# Refining a minibinder against an IS200/IS605 family transposase

The target, an IS200/IS605 family transposase from Bacteroidota, is modelled with this sequence: MANPYKKVYLHIVFAVKHRQALLGKDWRDKVFAYIAGILNKRGHYSLAVNGYNDHVHIFFDYSCKELISDLVREIKKASNQYIVENIFTKNKFEWHNGYAVFSVGYRDKEIF

The starting minibinder has 66 residues: DSSIFRRYLKLFFKAAQAFKQSGKSGKKTAKIGGVKVEIVNDDEDDPDDFKEFLSPVARSLLALLQ

A model of the two together, with the target as the first chain:
Amino acid sequence: MANPYKKVYLHIVFAVKHRQALLGKDWRDKVFAYIAGILNKRGHYSLAVNGYNDHVHIFFDYSCKELISDLVREIKKASNQYIVENIFTKNKFEWHNGYAVFSVGYRDKEIF
Amino acid sequence: DSSIFRRYLKLFFKAAQAFKQSGKSGKKTAKIGGVKVEIVNDDEDDPDDFKEFLSPVARSLLALLQ
């Protein structure tokens, strides 16, 4: 269970897999907004979601109520479905399977 | 602040180097000061996919320094 007295800010980065199906300038902001919505719906607080044509940066106040791996999996699944359902690109859209997460201050019970 | 993103870049490459040396899926972490990074490879079926993931992430972190 999350410690209610901790603030945990996370920065997640992941990337588009195929150069043929990059994030188009005219729709990538919709994808970023959709990702922010996923975070908020799952009890986190989205601070910023941005990126470019081949990656996304996600900054948020992490609620500590679910595994980060489960959250990233859901974000990738739901945003991929959103892109496909809206036919934003003709080519197969996929995210790369990896991600990086950066934290400042806290998951660590030890003193900084 | 550009100093935190410079630390992100250093941490990212440190953790990424561990993956390149091991060639295994999983998690690698690194920590400098109050900042920690985890790099996760969720898929063992396509190891080249993971290696190709590292490059755009590195470029995106470099862009944040500007």

The site centres on a β-sheet of the target. The binder's second strand pairs with it through backbone hydrogen bonds from Lys36, Glu38 and Val40 to target Ser103, Val101 and Tyr99. An acidic loop leads to the binder's second helix, which lies across target Val13, Ala15, His55 and Phe102, while its first helix rests against target His11, Ala100 and Phe102.

The structures and binding effects described here may be plausible, but they are computed and have not been measured. Each candidate is compared with the parent sequence, the best design up to that point. Residues belong to the binder unless marked as the target's.

## The paired strand and the first helix

The candidate K36L/D46T is predicted to be deleterious. In the parent sequence, Lys36 pairs with the backbone of target Ser103, and Asp46 only grazes target Lys17. The candidate cannot be placed reliably on the target, and the effects of its substitutions cannot be separated. Neither is kept.

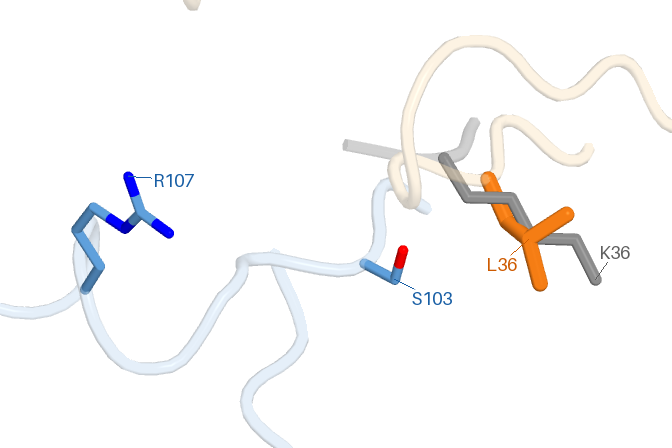
K36L beside target Ser103 and Arg107, with the old side chain gray, the new one orange and target residues blue. These views use one predicted model apiece and draw its polar contacts as dashes; only those that persist from model to model count as bonds in the text.

S2K/Y8N is predicted to be beneficial, and becomes the parent sequence. Position 2 makes no lasting contact before or after, and Asn8 gives up the packing of Tyr8 against target His11 and Phe102. The binder shifts, bringing Val35 onto target Phe102 and Asp45 into a hydrogen bond with target Asn97, while Asp49 loses its salt bridge to target Lys17. Removing the bulky ring may allow a better seating, although neither substitution is tested alone.

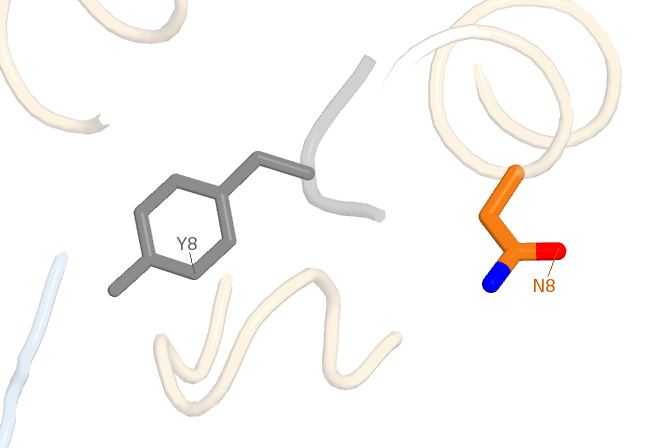
Y8N, with the earlier binder laid onto the new pose.

## The loops and their neighbours

For N41P, the prediction is strongly deleterious, and the parent sequence stands. Asn41 follows the paired strand and only brushes target Gly98, yet with proline no dependable complex emerges. Proline restricts the backbone and lacks an amide hydrogen, so the cost may lie in the shape of the loop.

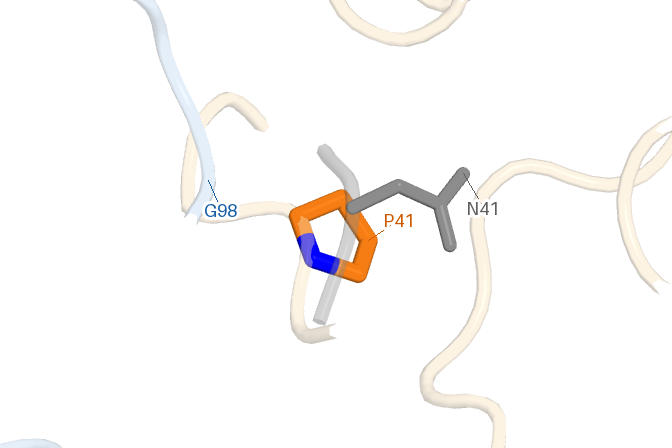
N41P beside target Gly98.

D45T/L61V is predicted to be deleterious and is dropped. Asp45 in the loop hydrogen-bonds to target Asn97, and Leu61 in the second helix leans on target Phe102. The shorter valine may reach that ring poorly, but the candidate's placement is uncertain and either change could be responsible.

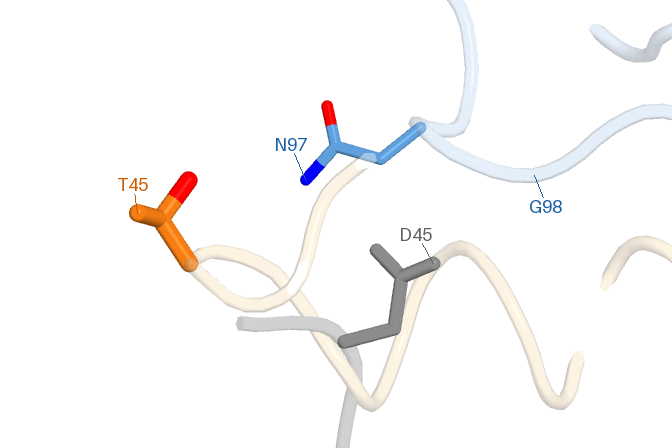
D45T laid onto the earlier design's pose, with target Asn97 and Gly98.

On its own, K36V is predicted to be deleterious, so lysine stays. In this parent sequence, Lys36 adds a salt bridge with target Asp108 to its backbone pairing with target Ser103. Valine usually suits a strand but yields no trustworthy pose here, suggesting that lysine's length or charge is useful.

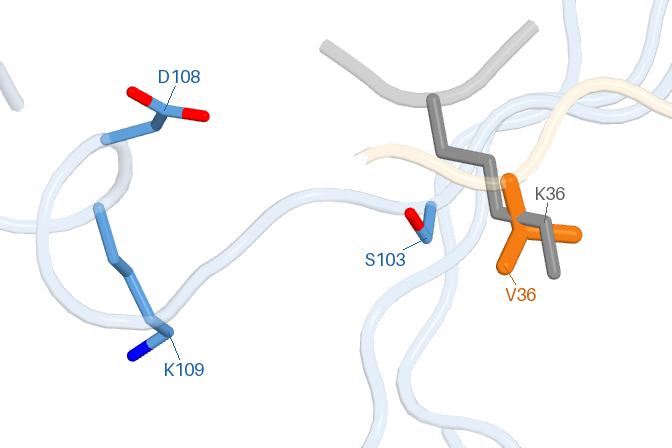
K36V with target Ser103, Asp108 and Lys109.

A beneficial effect is predicted for F5P, which is carried forward. Neither residue at this position, early in the first helix, holds a steady contact with the target. Elsewhere, Glu52 gains packing against target His18 and Phe53 against target Ala15, while Ser60 leaves target Val13. Proline is often tolerated at the start of a helix, but the contacts offer no direct explanation for the gain.

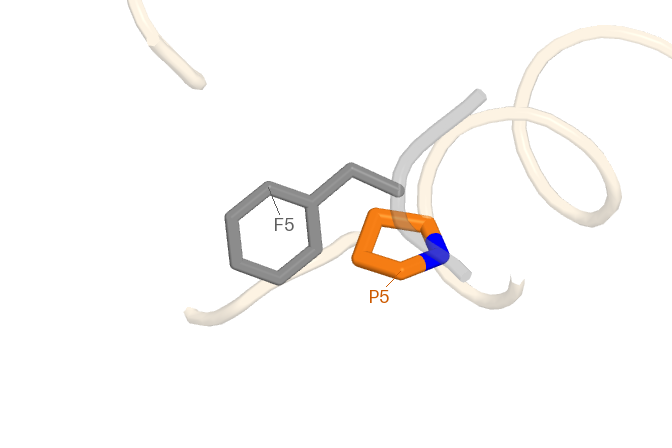
The binder substitution F5P.

## The helices over the sheet

K36E/F53I is predicted to be deleterious and is set aside. Glu36 loses the backbone bond to target Ser103. In the second helix, Ile53 still meets target Gly98 and Tyr99 but no longer reaches target Ala15 and His96 as phenylalanine does. Both the charge reversal and the smaller side chain could contribute.

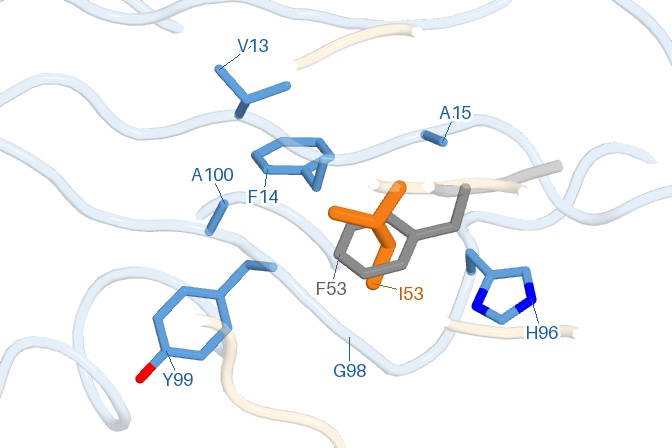
F53I among target Ala15, His96, Gly98 and Tyr99.

The pair F50Y/L61V is predicted to be strongly deleterious and is not retained. Phe50 has only a glancing contact with target His96, whereas Leu61 sits against target Phe102. With no reliable model of the new complex, the cause is unclear. Both candidates containing Val61 fare worse, which hints at a preference for leucine without isolating it.

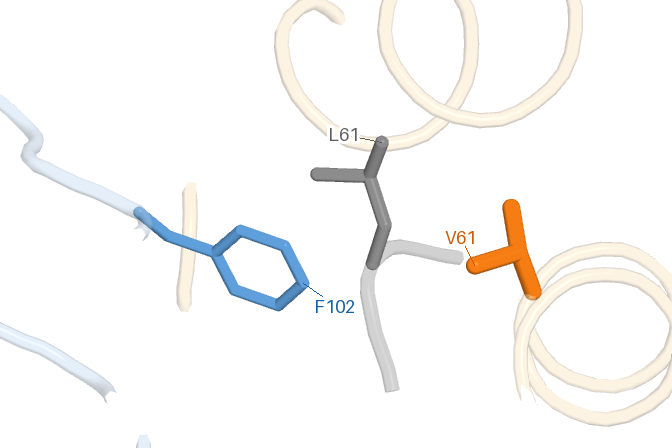
L61V laid onto the earlier design's pose, beside target Phe102.

With D42N/V57I, the predicted effect is strongly deleterious, leaving the parent sequence unchanged. Asp42 lies against target Asn97, and Val57 nestles among target Val13, Ala100 and Phe102. The substitutions remove a loop charge and enlarge a packed side chain, but no convincing pose results to show which matters.

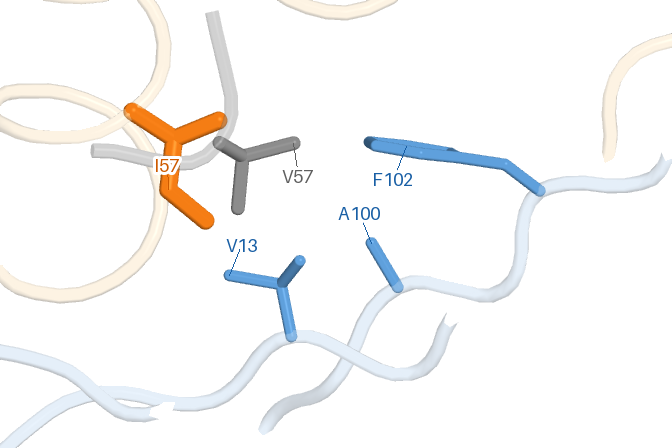
V57I laid onto the earlier design's pose, with target Val13, Ala100 and Phe102.

P56T/V57I is predicted to be strongly beneficial, and both substitutions are adopted. Where Pro56 touches target His55, Thr56 meets target Ala15 and Asp54. Ile57 keeps the contact with target Val13 and exchanges target Ala100 and Phe102 for target Phe14. The binder shifts and its first helix engages, with Ile4 on target Ile111 and both Asn8 and Leu11 on target Phe102.

Replacing a proline within the second helix may relax its backbone enough to accommodate isoleucine. The credit cannot be divided, but V57I has now accompanied opposite outcomes, so it must be judged together with its partner.

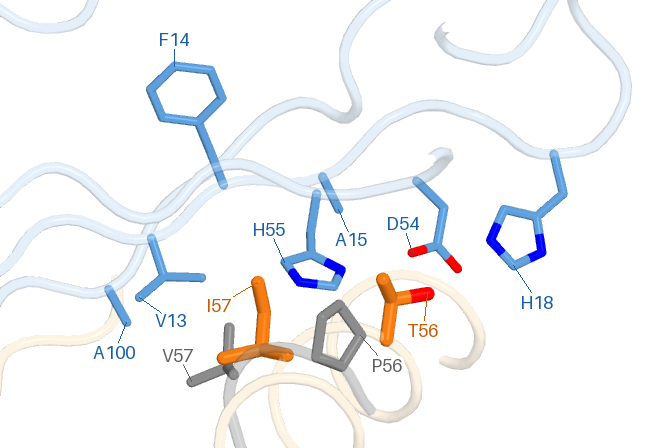
P56T/V57I with target Val13, Phe14, Ala15, Asp54 and His55.

The prediction for A18R/L64M is beneficial, and this candidate becomes the parent sequence. Position 18 in the first helix has no persistent target contact in either form. Leu64 touches target His57, while Met64 also reaches target His11, Ile111 and Phe112. The longer, flexible methionine plausibly fills this partly aromatic patch better, though a contribution from Arg18 cannot be excluded.

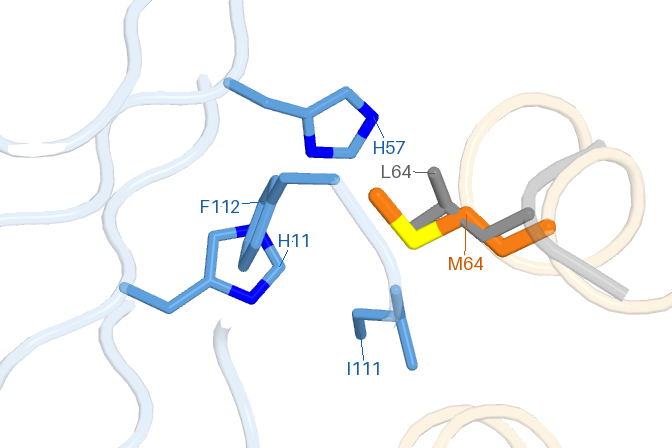
L64M among target His11, His57, Ile111 and Phe112.

## The aromatic contacts and the strand edge

F12L/V40K is predicted to be strongly deleterious and is discarded. Phe12 rests on target Ala100, whereas Leu12 meets target Val13 and Phe102 in a shifted pose. Lys40 preserves valine's backbone bond and packing with target Tyr99. However, Lys36 loses its pairing with target Ser103, and Ile4 leaves target Asp108 and Ile111. The cost may therefore come from displacing the whole binder.

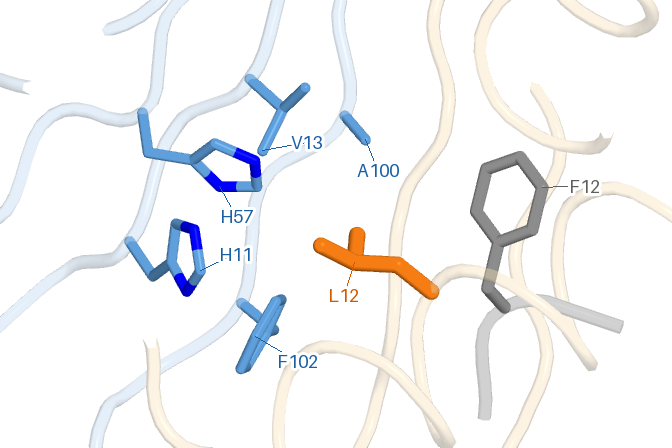
F12L with target Val13, Ala100 and Phe102.

A strongly deleterious effect is predicted for E38V/F53N, so neither change is kept. Glu38 pairs with the backbone of target Val101, and Phe53 covers target His96, Gly98 and Tyr99. Small, polar asparagine seems a poor replacement for that ring, but the candidate has no well-defined pose in which to check this.

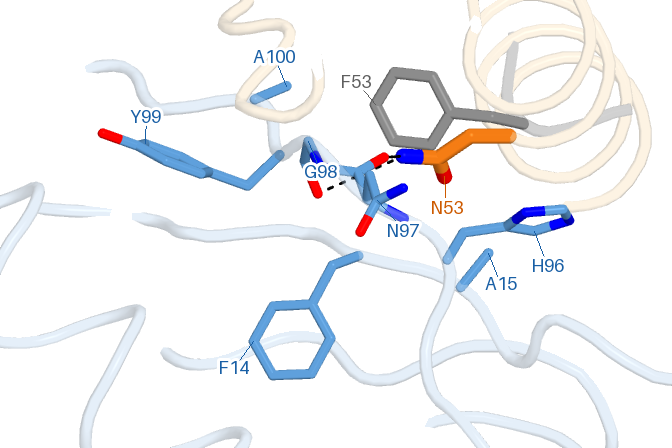
F53N, from E38V/F53N, with target His96, Asn97, Gly98 and Tyr99.

K36T/F53N is predicted to be strongly deleterious, and the parent sequence remains. Thr36 retains the backbone pairing with target Ser103 and also hydrogen-bonds to it through its side chain. Asn53 touches target His96 and bonds to the backbone of target Asn97, but abandons target Gly98 and Tyr99. Nearby, Asp49 loses a salt bridge to target Arg19, and Glu52 parts from target His18. The new hydrogen bonds apparently do not repay these losses.

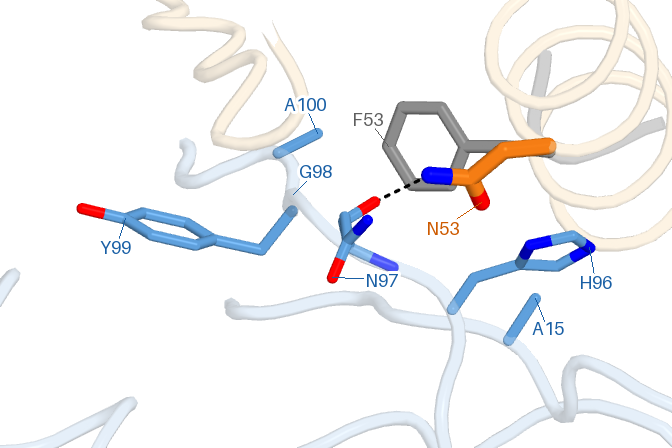
F53N, from K36T/F53N, near target His96, Asn97, Gly98 and Tyr99.

For N41P/F53N, the prediction is deleterious, and the pair is rejected. Pro41, like Asn41, only skims the target around its Gly98, and Asn53 keeps just a faint contact with target His96. The binder moves, breaking the pairing of Lys36 with target Ser103. The contacts do not explain why the penalty is milder than for N41P alone, which arose in a different parent sequence.

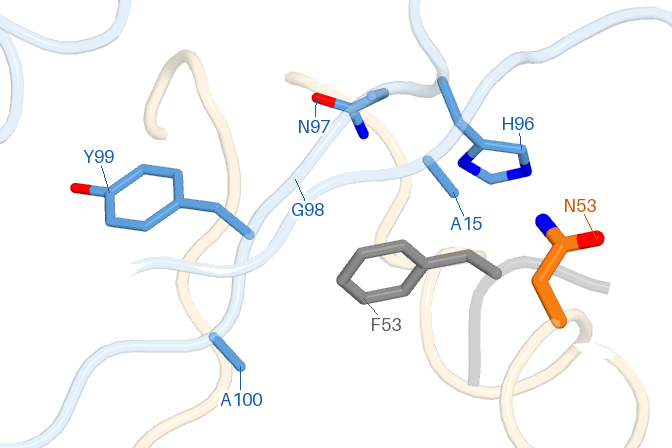
F53N, from N41P/F53N, beside target His96, Gly98 and Tyr99.

I39L/F53N is predicted to be strongly deleterious and is not adopted. In the paired strand, Leu39 settles against target Ala100, which Ile39 scarcely reaches. Asn53 hydrogen-bonds to target His96 but loses the ring's packing with target Gly98 and Tyr99, and the binder's links to target His18 and Arg19 again break. F53N is never tested alone, but its poor showing with varied partners suggests that the ring matters.

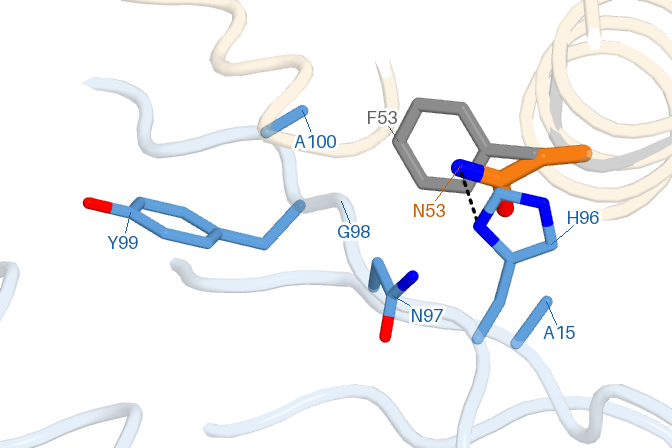
F53N, from I39L/F53N, with target His96, Gly98, Tyr99 and Ala100.

## What the target wants from a binder

The best design overall carries S2K/F5P/Y8N/A18R/P56T/V57I/L64M. It is predicted to be far better than the starting design, and its interface is modelled with confidence.

Its sequence is: DKSIPRRNLKLFFKAAQRFKQSGKSGKKTAKIGGVKVEIVNDDEDDPDDFKEFLSTIARSLLAMLQ

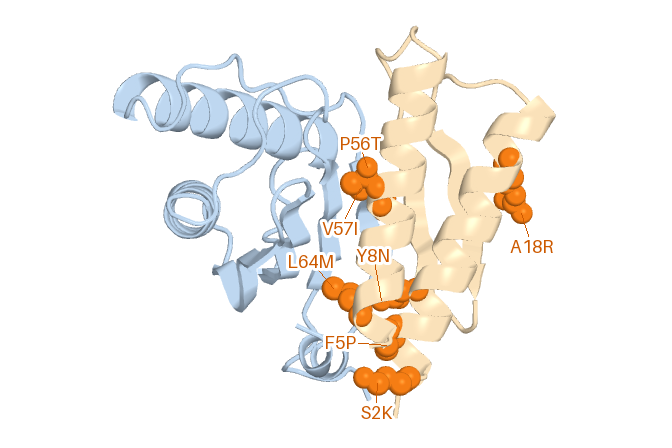
The final complex, with the target pale blue, the binder pale orange and side chains that differ from the start as orange spheres.

The predictions favor a binder that extends the target's sheet through the backbones of positions 36, 38 and 40, with lysine preferred at 36. Over that sheet they favor mostly nonpolar packing: an aromatic Phe53 on target His96, Gly98 and Tyr99, Thr56 together with Ile57 over target Val13 to Ala15, Leu61 on target Phe102, and a long, flexible Met64 reaching target Ile111 and Phe112. Ile4, Asn8, Leu11 and Phe12 add packing from the first helix. Complementary charges border the modelled interface, pairing Arg7 with target Asp108, Asp49 with target Lys17 and Arg19, and Arg59 with target Asp54.

The predictions disfavor proline at 41 and valine at 36, each tested alone. Paired substitutions also argue, less directly, against other replacements of Lys36, shortening Leu61, changing Phe12 and Val40 together, and trading the Phe53 ring for a smaller side chain, even one that makes new hydrogen bonds.